Side-chain swaps in a nanobody against a bacterial PIN domain-containing protein

The target, a bacterial PIN domain-containing protein: MKIVFDTNIVLDVLLKREPFAGVAINLFTAVEQNVIRGFLCATTITTIDYLVAKAKDRHLAKQATNHLLQLFDIAEVNHTILKTAVNSDFNDFEDAVLYQAGCYAAVDGFVTRNVKDFKKAELPIYNPDELWAIVQVTP

The starting nanobody: QLQLVESGGGLVQAGGSMRLSCAASRNVNYYEVGWHRQAPGKQRELVAKISRGSTDYADSVKGRFTISRDNTKNTVYLQMNSLKVEDTAVYYCAAYIRFLDEYYWGQGTQVTVSS

Modelled complex:
């Protein structure tokens, strides 16, 4: 199962943001154990690199970015994706780009705390608890 | 945050058996979970660990100790058989998150093996 992670889920893990961090870390362990195949939009990588560099330093930002690239596949962003996103009826352009990048990468769904921001989506949009419940269901 | 609580420790005679339990505050079935021990005056050492699809043991406990988990109870067990005086230690449960390179530690439970 291929899932795009919203930038805020990554921040929940890296910044230990309660009450969200616990389930976000669980989902990261599921990606690490190959239970789900995690994707990050290319824009998520650049945002995380910037935020960690600003909050901490360049060395920690490089380290975090390398770890994310080792753990996740990347949903690329190209001209077609940007053009489709800018003309979509999503309210937030960054969310539109993330959604279109995931669709282009042929993912199965998305995980975000802001499911309402994705109400125009045709692919499944999970909140973290919903995705975690699906991941835990094993015969 | 993930919390780990050990139980089941105490006093036991050499040759006896004891089962330790590690209760997790949330599901840990995708974590690497291990038992470590620290004897008086010694460094903390790995005793046993369980991850998805594998178990591993220190040479000193192979054949005597068995690690297992019950994912429905979020609990990891250490079955300790044929206990020796040198097994006397505080036993700690730990969950390892490889991406963060971080351990979550329990508070420990004392195991004392008398001759």
């Amino acid at each position: 199962m291929k899932i795009v992670f919203d930038t805020n889920i990554v921040l929940d893990v890296l910044l230990k943001r309660e009450p969200f961090a616990g389930v976000a870390i669980n989902l990261f362990t599921a990606v690490e154990q190959n239970v789900i195949r995690g994707f990050l939009c290319a824009t998520t990588i650049t945002t995380i690199d910037y935020l960690v560099a600003k909050a901490k330093d360049r060395h920690l930002a490089k380290q975090a970015t390398n770890h994310l690239l080792q753990l996740f596949d990347i949903a690329e962003v190209n001209h077609t994706i940007l053009k489709t996103a800018v003309n979509s009826d999503f309210n937030d352009f960054e969310d539109a780009v993330l959604y279109q990048a995931g669709c282009y990468a042929a993912v199965d769904g998305f995980v975000t705390r802001n499911v309402k921001d994705f109400k125009k989506a045709e692919l499944p949009i999970y909140n973290p608890d919903e995705l975690w419940a699906i991941v835990q269901v094993t015969p | 945050q993930l919390q780990l609580v050990e139980s089941g420790g105490g006093l036991v005679q050499a040759g006896g058996s004891m089962r330790l339990s590690c209760a997790a505050s949330r599901n840990v079935n995708y974590y690497e979970v291990g038992w470590h021990r620290q004897a008086p005056g010694k460094q903390r050492e790995l005793v046993a660990k369980i991850s998805r699809g594998s178990t591993d043991y220190a040479d000193s406990v192979k054949g005597r100790f068995t690690i297992s988990r019950d994912n429905t109870k979020n609990t990891v067990y250490l079955q300790m058989n044929s206990l020796k005086v040198e097994d006397t230690a505080v036993y700690y449960c730990a969950a390892y998150i490889r991406f963060l390179d971080e351990y979550y530690w329990g508070q420990g439970t004392q195991v004392t093996v008398s001759s």

The site was mostly helical. Target Thr29, Ala30, Gln33, Val35, Trp132 and Val135 formed a largely nonpolar patch facing the binder's CDR1 loop, with target Asn26 and Gln136 nearby. CDR2 reached target Gln33, while CDR3 met target Phe28, Leu71 and the charged Lys16 and Glu32. Numbering runs sequentially along each chain and follows no antibody scheme. All structures and effects on binding were computed, not measured.

Round 1 made the CDR1 swaps Y30F/Y31I, and predicted binding strength was higher than for the start. Binder Phe30 covered the same patch as tyrosine, minus a hydrogen bond to the backbone of target Val135. Binder Ile31 still touched target Thr29 but gave up the hydrogen bond to target Asn26. The patch may have preferred a plain ring, though neither swap was isolated. This became the running best.

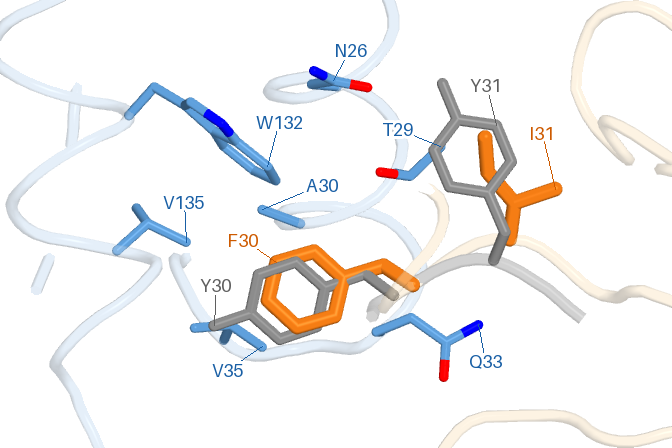
Y30F/Y31I near target Asn26, Thr29 and Trp132, with old side chains gray, new ones orange and target residues blue. Only one of the repeated predictions is pictured each time, with dashes for its possible hydrogen bonds; the text follows the consensus of the predictions, so the two can differ.

Round 2 tried F30I/Y104Q, and affinity was predicted to fall sharply. The binder could no longer be placed reliably. Its Phe30 had spanned the nonpolar patch, whereas Tyr104 in CDR3 had only grazed target Lys16, so losing the CDR1 ring was the likelier cause.

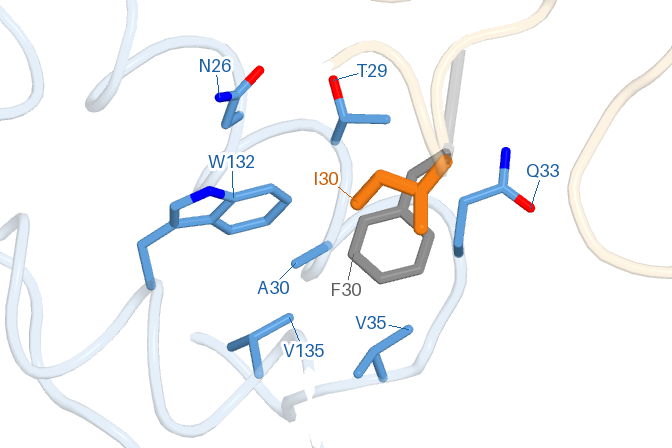
F30I near target Thr29, Val35 and Trp132.

In round 3, what R26H/R52S did was reduce predicted binding. Binder Arg26 in CDR1 had rested on target Gly22, and Arg52 in CDR2 on target Gln33 and Val35. Shorter side chains may have failed to reach them, but the modelled complex was too uncertain to tell.

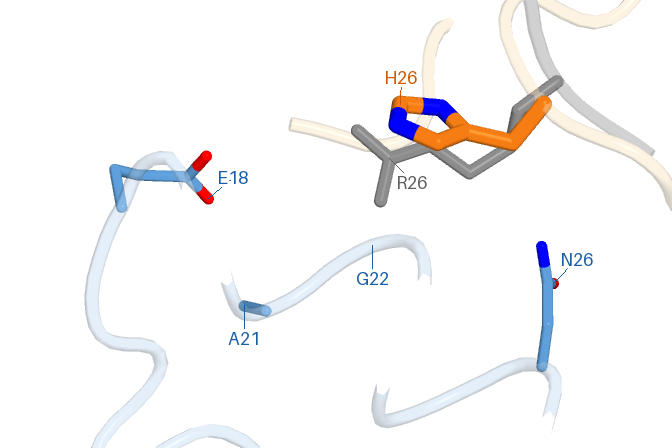
R26H near target Glu18, Gly22 and Asn26.

Round 4 brought S51L to CDR2, and computed binding strength was higher than for the running best. Serine had made no lasting contact, while leucine lay against target Gln33, and neighbouring binder Arg52 regained a hydrogen bond to that residue's backbone. The larger nonpolar side chain probably covered glutamine's methylene groups and steadied the loop. The swap was carried forward.

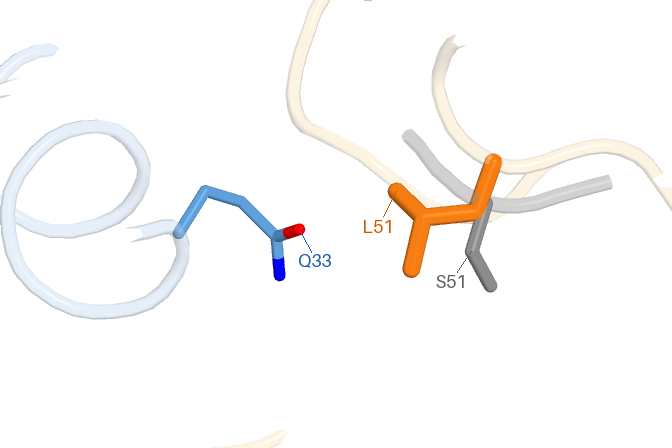
S51L near target Gln33.

With R26Q/F99W in round 5, affinity was expected to drop steeply. Binder Gln26 only brushed target Gly22. In CDR3, Trp99 kept phenylalanine's neighbours, including target Phe28 and Leu71, but traded a backbone hydrogen bond to target Glu32 for a bond to target Thr29. Binder Phe30, Ile31 and Arg52 all lost some packing, which may have outweighed a new salt bridge from binder Arg98 to target Glu32.

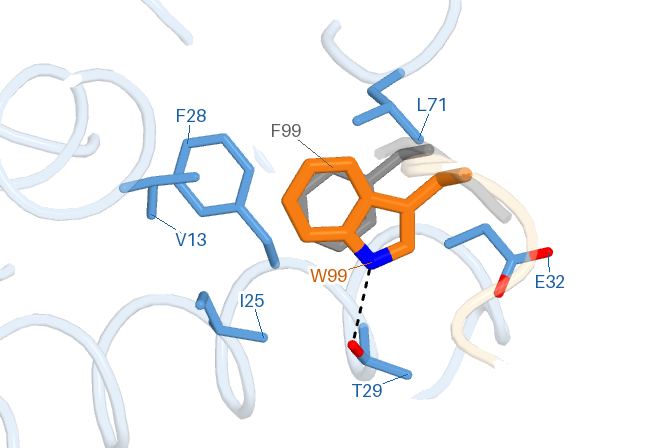
F99W near target Phe28, Thr29, Glu32 and Leu71.

In round 6, F30H alone greatly reduced predicted binding, and no dependable complex emerged. Histidine is aromatic, but smaller and more polar than phenylalanine. It was probably a poor partner for target Ala30, Val35, Trp132 and Val135, since burying ring nitrogens without hydrogen bonds is costly.

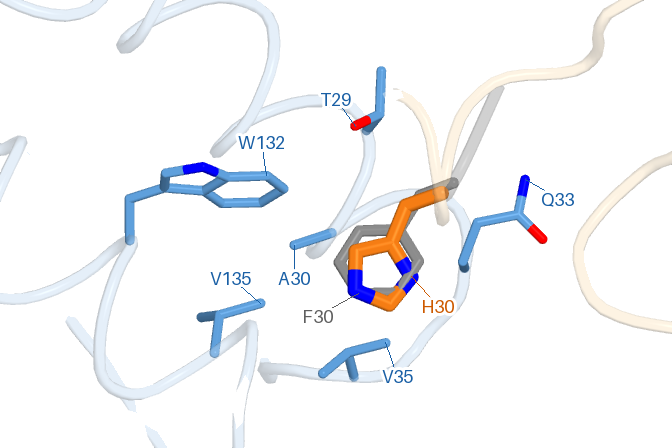
F30H near target Ala30, Val35, Trp132 and Val135.

Round 7 tested F30Y/L51E, and modelled binding strength was far below the running best. Binder Tyr30 recovered its hydrogen bond to the backbone of target Val135 but lost touch with target Gln33. Binder Glu51 hydrogen-bonded to that glutamine in place of leucine's packing. The new bonds may not have repaid the cost of stripping water from polar groups.

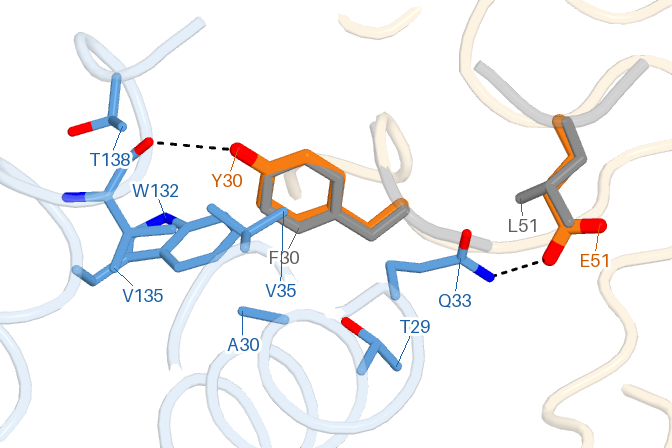
F30Y/L51E near target Gln33, Trp132 and Val135.

With N29Q/L100I in round 8, affinity was predicted to hold about steady. In CDR1, the longer Gln29 turned a glancing contact with target Gln136 into packing and a hydrogen bond to its backbone. In CDR3, Ile100 lost leucine's faint contacts with target Lys16 and Ile25, and elsewhere binder Arg26 left target Gly22. Gains and losses may have cancelled, and the pair was not kept.

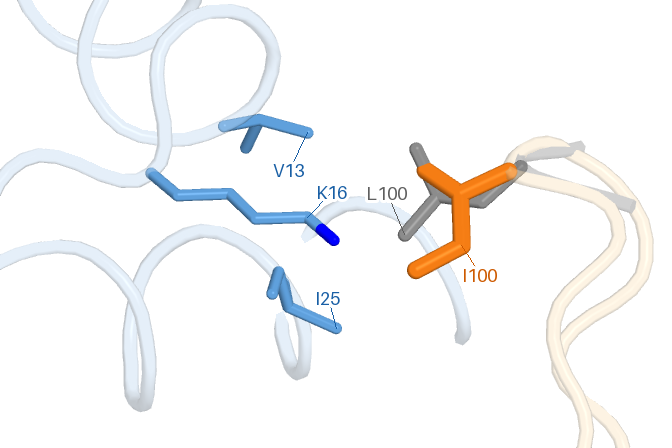
L100I near target Val13, Lys16 and Ile25.

What F30H/I31V did in round 9 was cut predicted binding severely, leaving the binder's placement uncertain. Valine shortened a side chain that had touched target Thr29, but histidine on the nonpolar patch had already produced such a loss by itself.

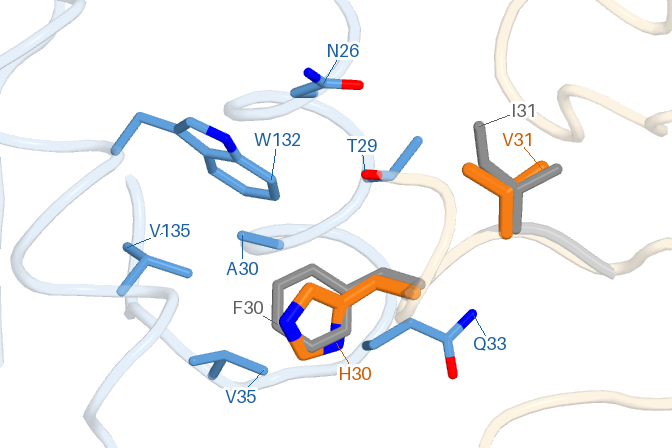
F30H/I31V near target Asn26, Thr29 and Trp132.

Round 10 combined N29Q/I31Y, and predicted binding strength exceeded that of the running best. Binder Gln29 again bonded to the backbone of target Gln136. Where isoleucine had met only target Thr29, binder Tyr31 also leaned on target Asn26 and hydrogen-bonded to it, and binder Arg26 and the Asn27 backbone gained bonds to the same asparagine. An amide can both donate and accept hydrogen bonds, which suits such a network. Round 8 pointed to tyrosine as the larger contributor, without isolating it. Both swaps were carried forward.

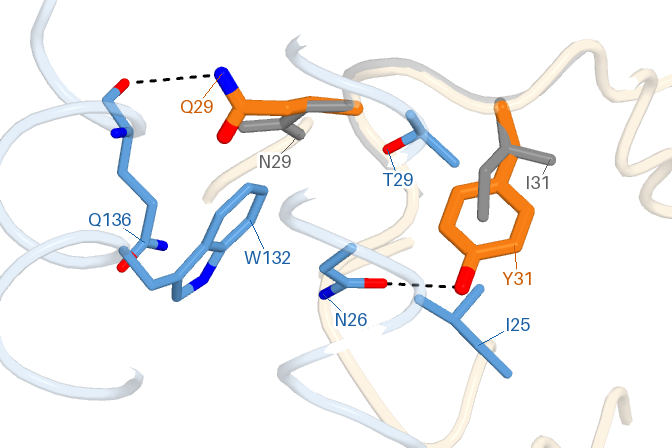
N29Q/I31Y near target Asn26, Thr29 and Gln136.

With N27L in round 11, affinity was expected to fall a long way. Leucine kept this CDR1 position against target Trp132 and added contact with target Gln136, but the backbone bond to target Asn26 vanished, as did binder Gln29's bond to target Gln136. Asparagine may have held the loop in a shape that allowed both.

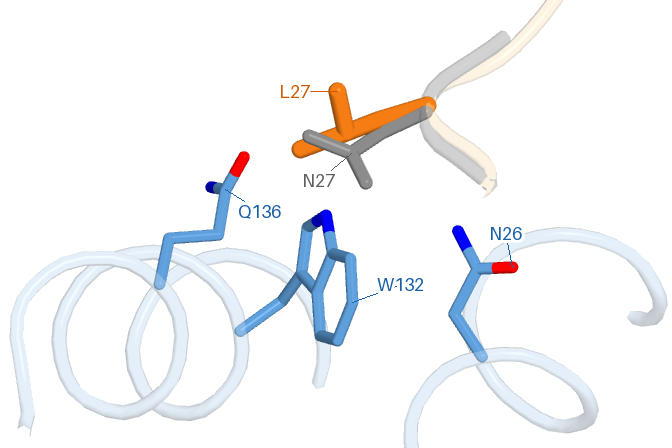
N27L near target Asn26, Trp132 and Gln136.

In round 12, R26Y/Y31L strongly reduced computed binding. Binder Tyr26 still met target Gly22, and binder Leu31 still met target Thr29, but both positions lost their hydrogen bonds to target Asn26. Packing alone apparently could not replace that polar network.

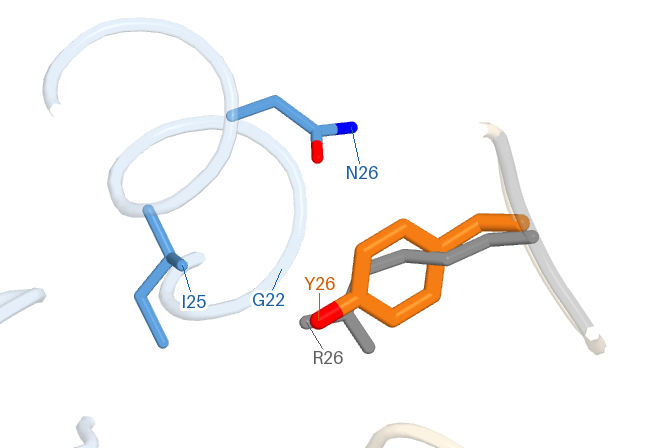
R26Y near target Gly22, Ile25 and Asn26.

Round 13 tried L51F/I97V, and predicted binding strength was lower than for the running best. Binder Phe51 touched target Gln33 as leucine had, and Val97 in CDR3 stayed marginal beside target Ile25. These contacts explained little. The cost may have been indirect, since binder Tyr31 lost its packing and binder Arg26 its bond to target Asn26.

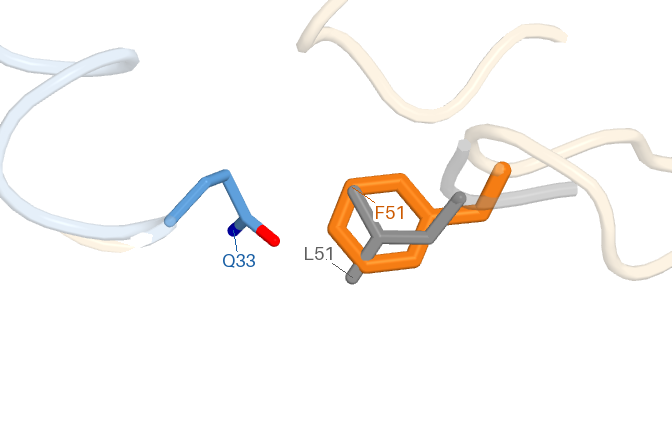
L51F near target Gln33.

Round 14 applied F30H to the running best, now carrying Gln29 and Tyr31, and affinity was again predicted to plunge. No trustworthy arrangement was found. The added CDR1 hydrogen bonds evidently did not make up for removing phenylalanine from the nonpolar patch.

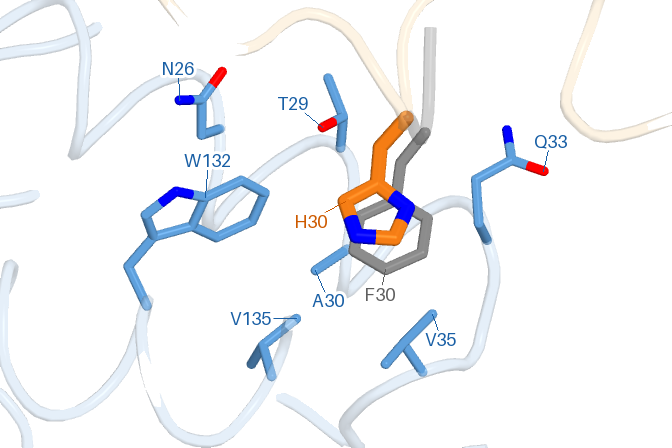
F30H near target Thr29, Val35, Trp132 and Val135.

What R52W did in round 15 was weaken modelled binding greatly. Tryptophan touched target Gln33 and Val35 and hydrogen-bonded to the glutamine, but arginine's bond to its backbone was gone, and binder Tyr31 no longer leaned on target Asn26. A long, flexible donor probably reached that backbone better than a rigid ring could.

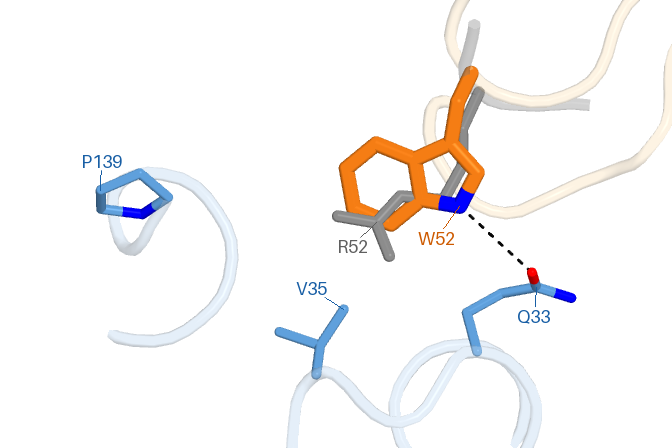
R52W near target Gln33, Val35 and Pro139.

Round 16 made Q29G/F99W, and computed binding strength was much lower than for the running best. Binder Gly29 lost the bond to target Gln136. Binder Trp99 shifted from target Leu14 and Leu68 toward Val13 and Ile25, exchanging its backbone bond to target Glu32 for bonds to target Thr29 and His67. Both Trp99 variants fared badly, suggesting an oversized ring, but each carried a second swap.

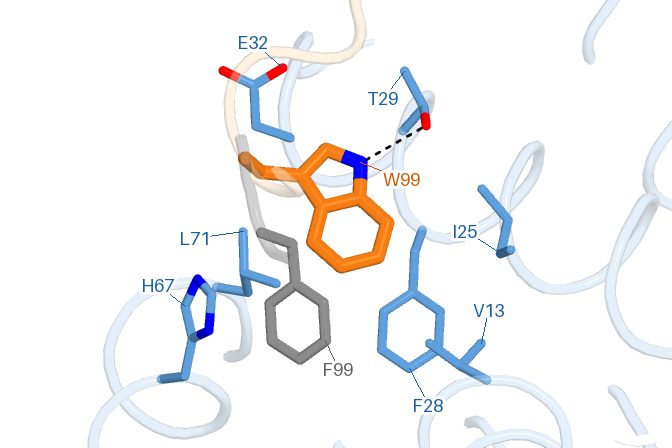
F99W near target Phe28, Glu32, His67 and Leu71.

With Y31N in round 17, affinity was predicted to fall sharply. Binder Asn31 scarcely reached target Thr29 and lost tyrosine's hold on target Asn26, and the binder's Asn27 backbone let go of that residue too. Asparagine can form hydrogen bonds, but was presumably too short to do so here.

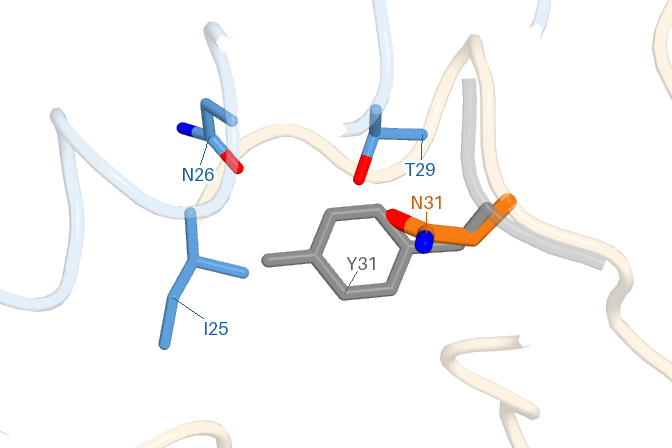
Y31N near target Ile25, Asn26 and Thr29.

The best design overall came from round 10. It differed from the start by N29Q/Y30F/S51L and was predicted to bind far better, with a confidently modelled interface.

Its sequence: QLQLVESGGGLVQAGGSMRLSCAASRNVQFYEVGWHRQAPGKQRELVAKILRGSTDYADSVKGRFTISRDNTKNTVYLQMNSLKVEDTAVYYCAAYIRFLDEYYWGQGTQVTVSS

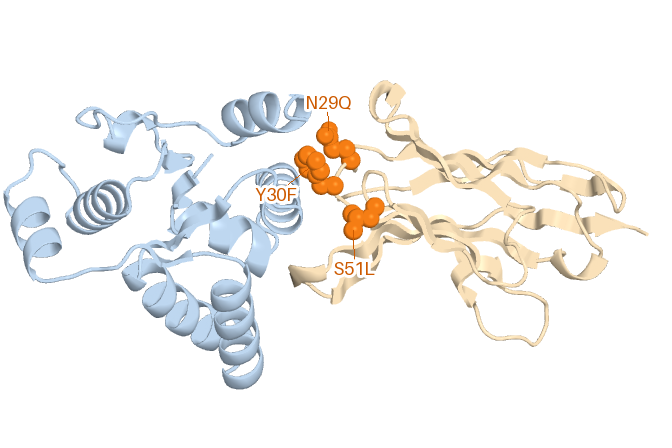
The whole final complex, with the target pale blue, the binder pale orange and side chains that differ from the start as orange spheres.

The predictions favored two nonpolar anchors. Binder position 30 did best with phenylalanine against target Ala30, Val35, Trp132 and Val135. Binder Phe99 sat among target Leu14, Phe28, His67, Leu68 and Leu71, with its backbone bonded to target Glu32.

Around these anchors, the predictions favored polar groups with suitable reach. Binder Arg26, the Asn27 backbone and Tyr31 converged on target Asn26, while binder Gln29 and Arg52 bonded to the backbones of target Gln136 and Gln33. Leucine suited binder position 51, and binder Glu102, never varied, formed a salt bridge with target Lys16.

The clearest things to avoid in the binder were histidine at 30, leucine at 27, asparagine at 31 and tryptophan at 52. Paired swaps also argued, less directly, against isoleucine at 30, glutamate or phenylalanine at 51, tryptophan at 99 and replacing Arg26.